User: The target is a DsrE family protein from Archaea: MAEDVLIVLNDAPYGTEKSYNGLRLAITLQARSNSVKVFLMADSVSCGLPKQETPPGYYNIGEMLERVLAKGGRVAACGSCMKARGLTVEGLVKGIEQGSMALLSEWTEKCGKIHSF
The starting antibody Fv is: VH: QVQLVQSGGEVKKPGASVKVSCKASGYGSDLKGVSWVRQAPGQGLEWMGWINAETRISKYAQKVQGRVSMTIDTHTSTANMELRSLRSDDTAVYYCAKLQYDEERGYYENSMDVWGQGTTVTVSS VL: DVVMTQSPLSLPVTLGQPASISCRSSQSLVDYRGITHLSWFQQRPGQSPRRLIYKASNRSSGVPDRFSGSGSGTDFTLKISRVEAEDVGVYYCMQALKYPVTFGGGTKVEIK

The two are predicted to dock like this:
Amino acid sequence: MAEDVLIVLNDAPYGTEKSYNGLRLAITLQARSNSVKVFLMADSVSCGLPKQETPPGYYNIGEMLERVLAKGGRVAACGSCMKARGLTVEGLVKGIEQGSMALLSEWTEKCGKIHSF
Amino acid sequence: QVQLVQSGGEVKKPGASVKVSCKASGYGSDLKGVSWVRQAPGQGLEWMGWINAETRISKYAQKVQGRVSMTIDTHTSTANMELRSLRSDDTAVYYCAKLQYDEERGYYENSMDVWGQGTTVTVSS
Amino acid sequence: DVVMTQSPLSLPVTLGQPASISCRSSQSLVDYRGITHLSWFQQRPGQSPRRLIYKASNRSSGVPDRFSGSGSGTDFTLKISRVEAEDVGVYYCMQALKYPVTFGGGTKVEIK
């Protein structure tokens, strides 16, 4: 029995639609009563920045992450990836955890379904 | 090719609520993004908010924030807007308008390409 | 809020002659991708709005080619090359770059 769904994001927000599609899946899975974990790696750590603004009607990655958290999902951002980019977890949307390869390994091991974007 | 058909007009007293429905029909009737716009008698157009059915994220204009709820039922292709705690200055024609879907990119653009016929809501003592 | 200013407010026109409606935004309507978020709508008497133009210059399907949109940044124009009787109504510009979505005050086109 799969306990949770792990979604790993790699791409910077708004450069491609990959991070958007990963979060769209996360939100849709939560609407179907699944448990979701989102791990931000590499350039996708910037998905967690606050105060993102996009035109009305367009998606907003920051708002989608906030919705994942608000619906009980977990979001972690790779600590070394953030440090390389001058970011800290305190500078991200509230509720995002500092992640590591150890945490990603644990989530990979415990989640029954895994998608990478 | 798609048509948006709205529910009939309503007369309400101050403090009541109103729910306006907007159903998509016709070719390509999969309704996944809707804006709501109202027009007071003799006045211009005022945006109220929009909703994305895939993410269930909605945004509301500040003037109606806290009093409005917007939903989309994708099985019936029906959007609903509920406005609570009605005031006389909420008297208006309420329109739904479809967001244009960018098939190539997989997201919506807010250009309101198809509009419903309008629903008159009258709030009077 | 982005303020959308239309001029003129009332535009009496002669059948067969050109007409021009101006819309000015309080800030640029170009987004990070280079897309301009300006649309034009026509509202005939007693009817719902109808989209004429989107992305500043793209004509909607079914809109006659006598309608054209132009402009950039903050200054936009809707032109009707030869006005017909059916063009009577109120015309609105709309920006969808920033929340809240805002409309111009409208330009009423009448045949004189």
Where do they meet?

Reply: The site spans the target's Tyr14 and Glu17, its loop from Thr54 to Tyr59, and helical residues including Tyr20, Arg24, Ile27, Glu63, Met64 and Arg67. Binder residues carry VH or VL, numbered sequentially along each chain; all others are the target's. Every structure and outcome here is computed, with nothing measured in an assay.

User: VL Ala96 and VL Leu97 graze Pro55 and Pro56. What happens with alanine 96 to valine and leucine 97 to glycine?

Reply: The modelled interface deteriorates. Both positions stay peripheral, and VH Asn110 loses its packing on Pro56. Glycine may loosen CDR-L3, though neither change is tested alone.

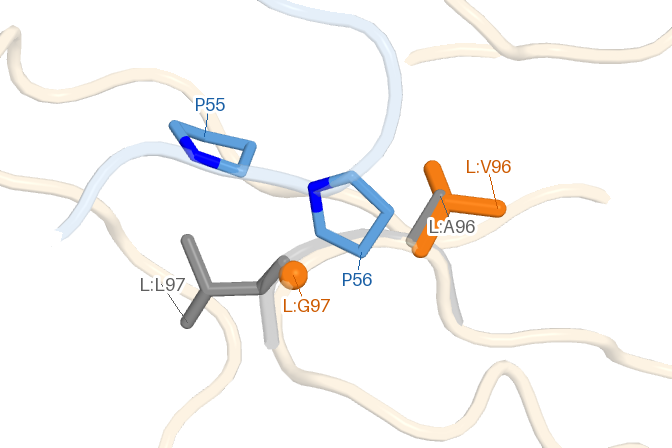
VL leucine 97 to glycine and alanine 96 to valine beside Pro55 and Pro56, with old side chains gray, new ones orange and target residues blue. The close-ups each come from a single predicted structure, whose polar contacts are dashed; the text follows the consensus of the predictions, so the two can differ.

User: In VH, Gly106 makes a backbone hydrogen bond to Tyr20, Tyr108 brushes Gly57 and Tyr58, and Asn110 lies against Pro56 and Gly57. What about glycine 106 to valine, tyrosine 108 to alanine and asparagine 110 to serine?

Reply: The modelled interface holds about level. The hydrogen bond goes and VH Ser110 packs only on Pro56, but VH Thr55 gains Ile27, perhaps compensating.

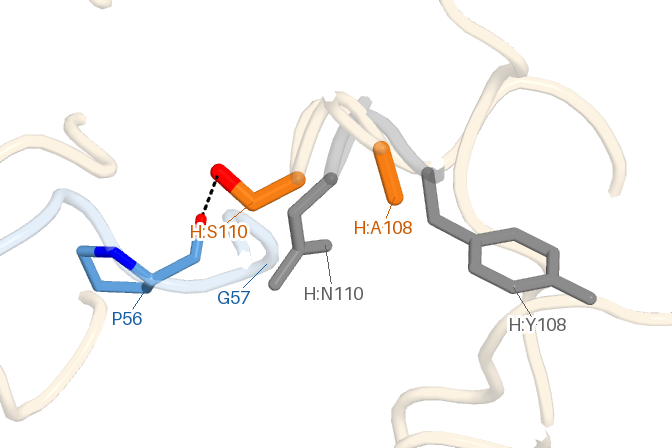
VH asparagine 110 to serine and tyrosine 108 to alanine, with Pro56 and Gly57.

User: And VH tyrosine 108 to phenylalanine with VL tyrosine 99 to phenylalanine? The first skims the target loop, and the second rests on Pro56.

Reply: The modelled interface deteriorates sharply, and no reliable pose emerges. Only hydroxyls are removed, but there are no contacts to show why that matters.

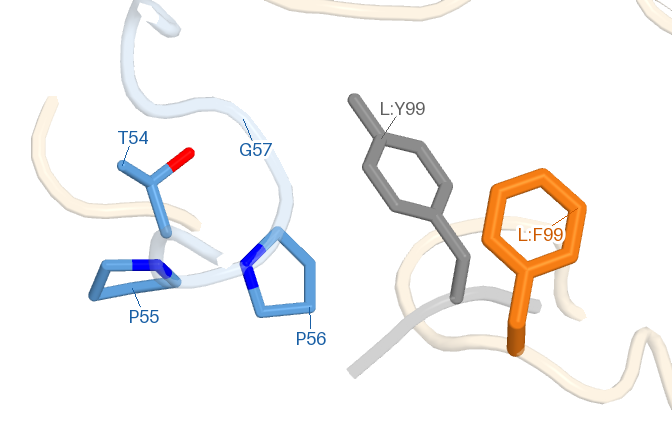
VL tyrosine 99 to phenylalanine, with Thr54 to Gly57.

User: VH Thr55 has a backbone hydrogen bond to Arg67, VL Tyr32 meets Tyr14, and VL Leu97 grazes the target loop. How about VH threonine 55 to isoleucine, VL tyrosine 32 to phenylalanine and VL leucine 97 to aspartate?

Reply: The modelled interface improves, making this design the running best. VH Ile55 packs on Met64, VL Phe32 adds Tyr58, and VH Arg56 reaches Ile27, while VL Asp97 stays marginal. Nonpolar side chains plausibly suit these hydrophobic surfaces, though the credit is shared.

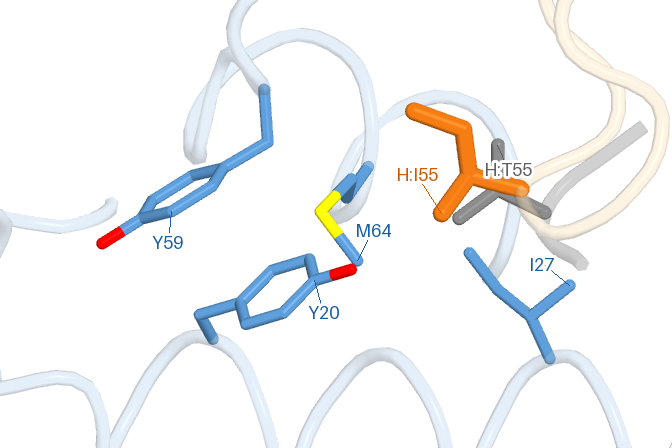
VH threonine 55 to isoleucine, with Tyr20, Ile27, Tyr59 and Met64.

User: From there, what about VH tyrosine 108 to phenylalanine and VL phenylalanine 32 to glutamate? The former brushes Gly57; the latter contacts Tyr14 and Tyr58.

Reply: Here the modelled interface deteriorates. VH Phe108 gains a backbone hydrogen bond with Gly57, but VL Glu32 has no stable contact. A carboxylate is probably a poor substitute for a ring against tyrosines.

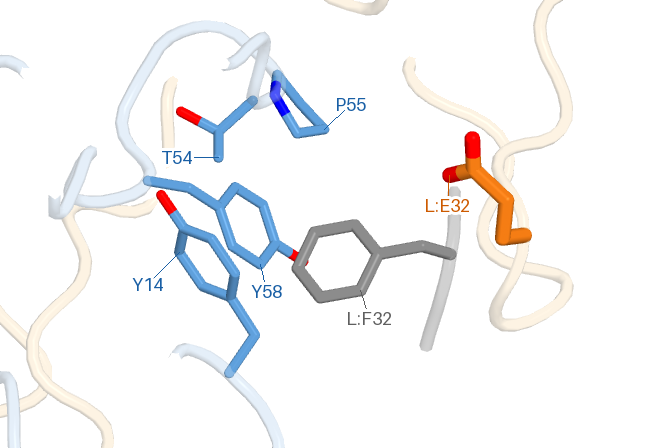
VL phenylalanine 32 to glutamate, with Tyr14, Thr54, Pro55 and Tyr58.

User: VH Asn110 and VL Tyr99 touch Pro56, and VL Arg33 touches Tyr58. What follows from VH asparagine 110 to tyrosine, VL arginine 33 to glutamine and VL tyrosine 99 to phenylalanine?

Reply: The modelled interface deteriorates. Those contacts persist, and VL Gln33 even hydrogen-bonds to Tyr58, but VH Tyr107 leaves Glu17, Tyr20 and Tyr59. The bulky VH Tyr110 may displace CDR-H3.

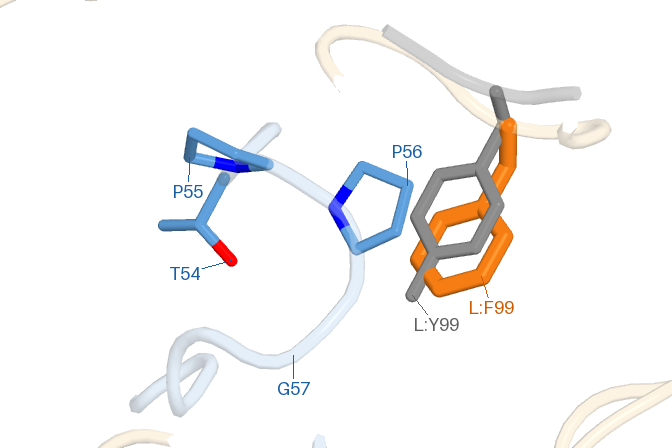
VL tyrosine 99 to phenylalanine, beside Thr54 to Gly57.

User: In VL, Asp31 sits on Pro55, Arg33 on Tyr58 and Tyr99 on Pro56. What about aspartate 31 to methionine, arginine 33 to methionine and tyrosine 99 to asparagine?

Reply: The deterioration is large, with no trustworthy pose for the modelled interface. Altering so much of the grip on the target loop may be responsible, but no single change can be blamed.

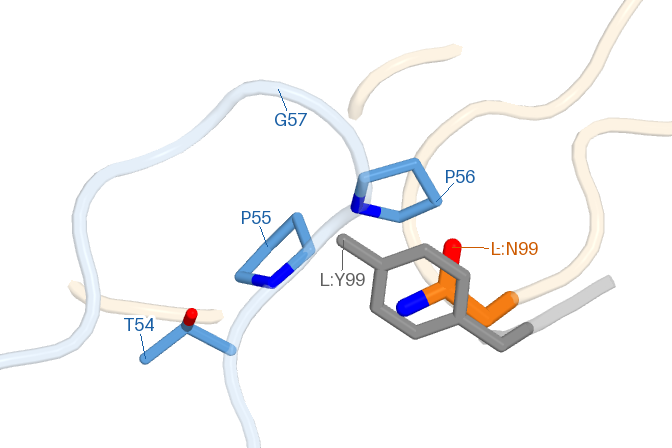
VL tyrosine 99 to asparagine, with Thr54 to Gly57.

User: What of VH tyrosine 108 to phenylalanine with VH asparagine 110 to methionine? They graze Gly57 and pack on Pro56, respectively.

Reply: This design improves the modelled interface and becomes the running best. VH Met110 covers Pro56 and Gly57, VH Phe108 forms a backbone hydrogen bond with Gly57, and VH Tyr101 replaces VH Gly106 in bonding to Tyr20. Flexible, nonpolar methionine may mould well to the proline and glycine.

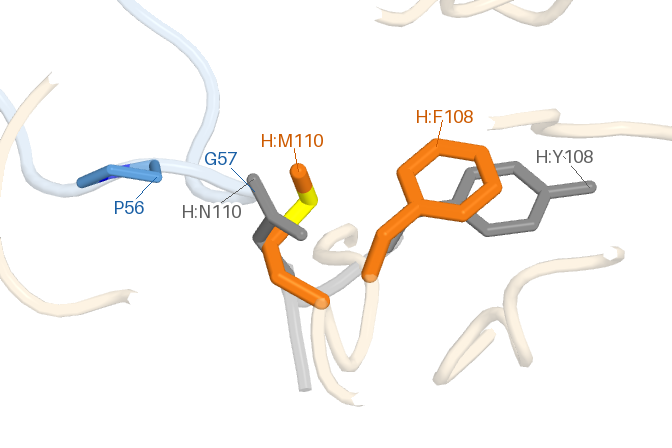
VH asparagine 110 to methionine and tyrosine 108 to phenylalanine, with Pro56 and Gly57.

User: VH Tyr107 now lies on Tyr58, and VL Tyr99 on Pro56. How do VH tyrosine 107 to arginine and VL tyrosine 99 to threonine fare?

Reply: They make the modelled interface deteriorate. VH Arg107 gains a salt bridge with Glu17 and packs on Tyr59, while VL Thr99 hardly reaches Pro56. The charge pair apparently cannot repay the lost aromatic packing.

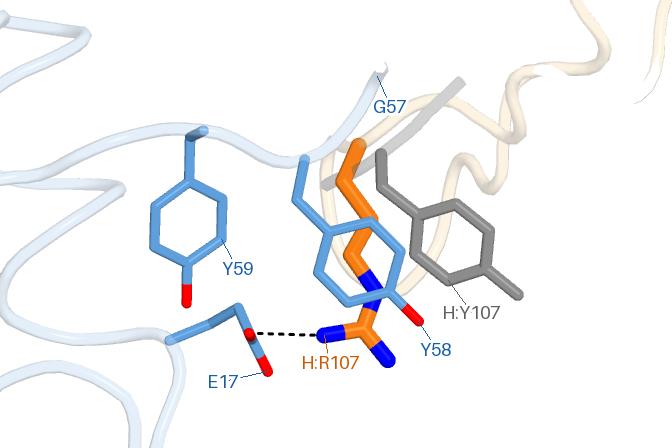
VH tyrosine 107 to arginine, with Glu17, Gly57, Tyr58 and Tyr59.

User: VL Ala96 and VL Lys98 only skim Pro56. What about alanine 96 to isoleucine and lysine 98 to tyrosine?

Reply: The modelled interface is essentially unchanged, and the running best stays. The larger side chains still only skim Pro56, so they probably point elsewhere.

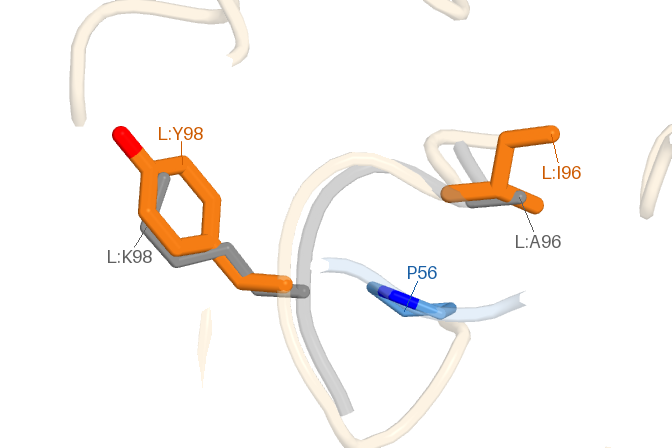
VL alanine 96 to isoleucine and lysine 98 to tyrosine, with Pro56.

User: VH Phe108 bonds to Gly57 through its backbone, and VL His37 has no stable contact. What do VH phenylalanine 108 to tyrosine and VL histidine 37 to phenylalanine do?

Reply: The modelled interface improves, giving a new running best. The Gly57 bond goes, but VH Gly106 retakes Tyr20 from VH Tyr101, VH Tyr107 regains Glu17, and VH Glu54 packs on Arg24 again. VL Phe37 makes no lasting target contact, so any benefit from it is presumably indirect.

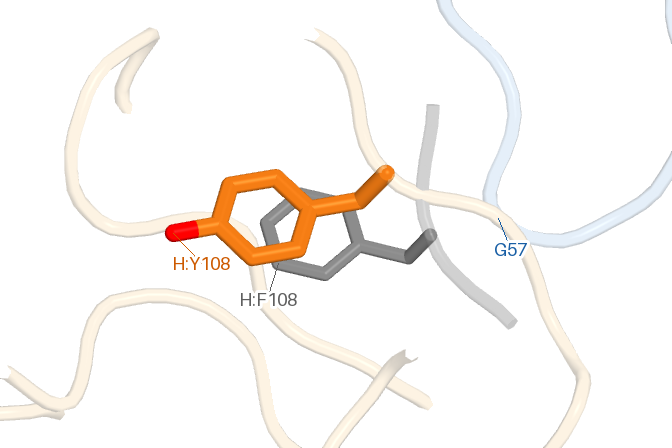
VH phenylalanine 108 to tyrosine, with Gly57.

User: VH Tyr107 contacts Glu17, Tyr20, Tyr58 and Tyr59, while VH Glu109 brushes Gly57. And tyrosine 107 to histidine with glutamate 109 to leucine?

Reply: The modelled interface deteriorates greatly. VH His107 keeps only Tyr58, VH Leu109 finds no partner, and VH Arg105 loses its salt bridge with Glu17. CDR-H3 seems to slip.

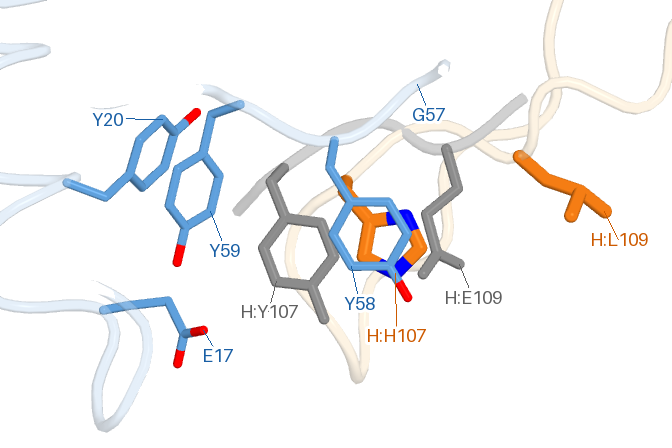
VH tyrosine 107 to histidine and glutamate 109 to leucine, with Glu17, Tyr20 and Gly57 to Tyr59.

User: What if VH tyrosine 107 to histidine, at that same patch, accompanies VL lysine 98 to arginine, at the edge of Pro56?

Reply: The modelled interface deteriorates. VH His107 holds the target tyrosines but misses Glu17, and VL Arg98 remains peripheral. The smaller ring probably cannot span the patch.

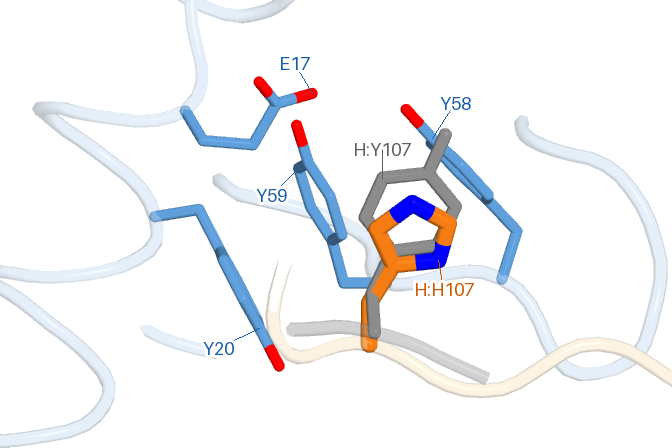
VH tyrosine 107 to histidine, with Glu17, Tyr20, Tyr58 and Tyr59.

User: VH Arg105 forms a salt bridge with Glu17, and VL Lys98 grazes Pro56. What about VH arginine 105 to histidine with VL lysine 98 to arginine?

Reply: A large deterioration of the modelled interface follows. VH His105 loses touch with the target, VH Gly106 releases Tyr20, and VL Arg98 still only grazes Pro56. Shorter and mostly neutral, histidine likely cannot anchor the loop to Glu17.

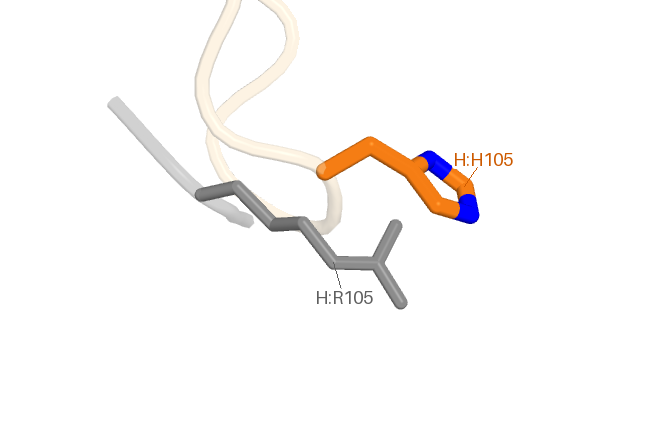
VH arginine 105 to histidine, with the old binder laid onto the new pose and no target residue near enough to draw.

User: VH Ile55 packs on Arg24 and Met64, and VH Ile57 brushes Glu63 and Arg67. How about isoleucine 55 to valine and isoleucine 57 to asparagine?

Reply: The modelled interface deteriorates markedly. VH Val55 merely grazes Arg67, VH Asn57 stays marginal, and VH Arg56 leaves Ile27. Reduced nonpolar bulk may unseat CDR-H2 from the helices.

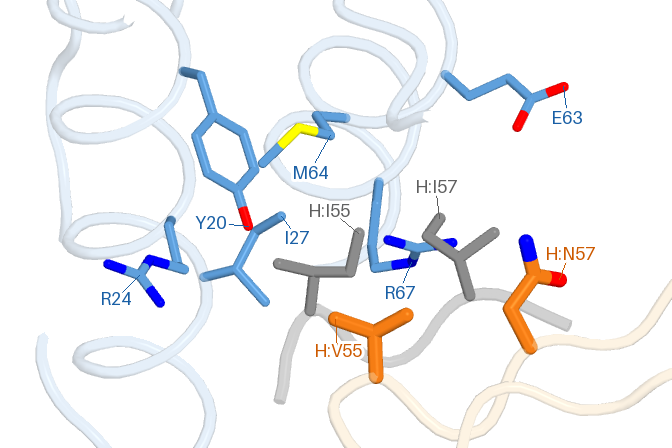
VH isoleucine 55 to valine and isoleucine 57 to asparagine, with Tyr20, Arg24, Ile27, Glu63, Met64 and Arg67.

User: What about combining VH tyrosine 107 to histidine, VH glutamate 109 to leucine and VL lysine 98 to arginine? The tyrosine spans its patch, while the others skim Gly57 and Pro56.

Reply: The modelled interface deteriorates, though less than with the VH pair alone. Again VH His107 keeps only Tyr58 and the Glu17 salt bridge breaks. The contacts do not explain why VL Arg98 softens the loss.

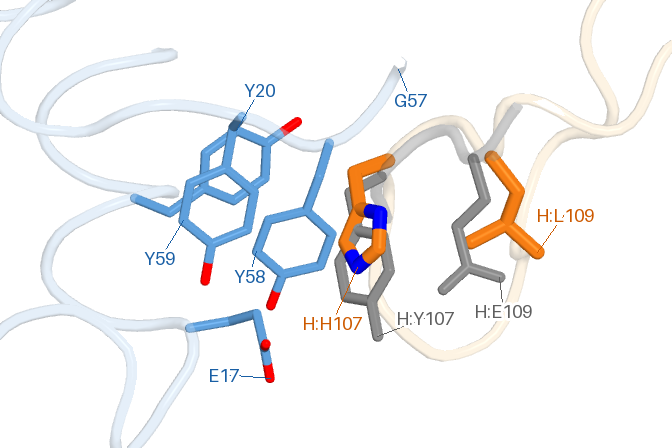
VH tyrosine 107 to histidine and glutamate 109 to leucine, beside Glu17, Tyr20 and Gly57 to Tyr59.

User: VH Glu54 forms a salt bridge with Arg24, as VH Arg105 does with Glu17. What happens with glutamate 54 to phenylalanine and arginine 105 to glycine?

Reply: The modelled interface deteriorates steeply. VH Phe54 still packs on Arg24, but both bridges vanish, and VH Tyr107 leaves Glu17, Tyr20 and Tyr59. The charge pairs probably help position the loops.

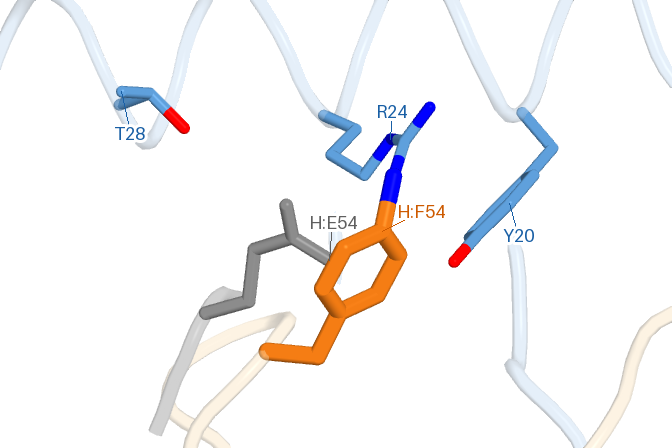
VH glutamate 54 to phenylalanine, with Tyr20, Arg24 and Thr28.

User: Which design is best overall?

Reply: It carries VH Ile55 and Met110 with VL Phe32, Phe37 and Asp97. Its modelled interface is confident and greatly improved over the start.
Its sequence is: VH: QVQLVQSGGEVKKPGASVKVSCKASGYGSDLKGVSWVRQAPGQGLEWMGWINAEIRISKYAQKVQGRVSMTIDTHTSTANMELRSLRSDDTAVYYCAKLQYDEERGYYEMSMDVWGQGTTVTVSS VL: DVVMTQSPLSLPVTLGQPASISCRSSQSLVDFRGITFLSWFQQRPGQSPRRLIYKASNRSSGVPDRFSGSGSGTDFTLKISRVEAEDVGVYYCMQADKYPVTFGGGTKVEIK

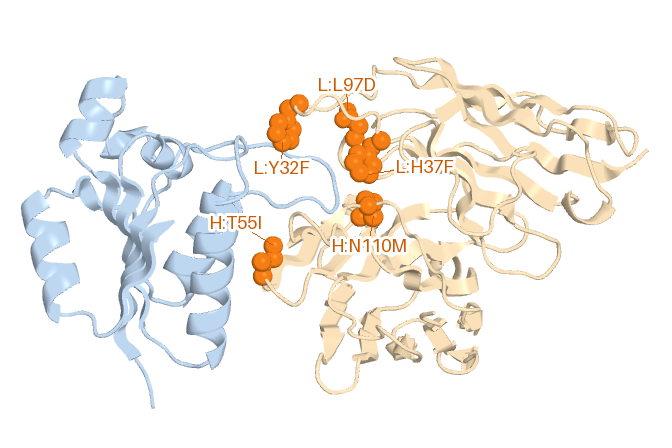
The final complex, with the target pale blue, the binder pale orange and side chains differing from the start as orange spheres.

User: What does this target want from a binder?

Reply: The predictions favor nonpolar packing flanked by complementary charges. On the target loop, that means VL Tyr99, VL Val101 and VH Met110 against Pro56, VH Trp50 against Gly57, and an aromatic VL Phe32 across Tyr14, Pro55 and Tyr58. VH Tyr107 spans Glu17 and the neighbouring tyrosines, while VH Ile55 supplies hydrophobic bulk at Met64. VH Glu54, Lys59 and Arg105 pair with Arg24, Glu63 and Glu17, respectively.

Since the changes come in groups, individual effects remain inferences. Still, the predictions argue against replacing VH Tyr107 or VL Tyr99, putting an acid at VL 32, trimming the VH isoleucines 55 and 57, or removing the charges facing Glu17 and Arg24.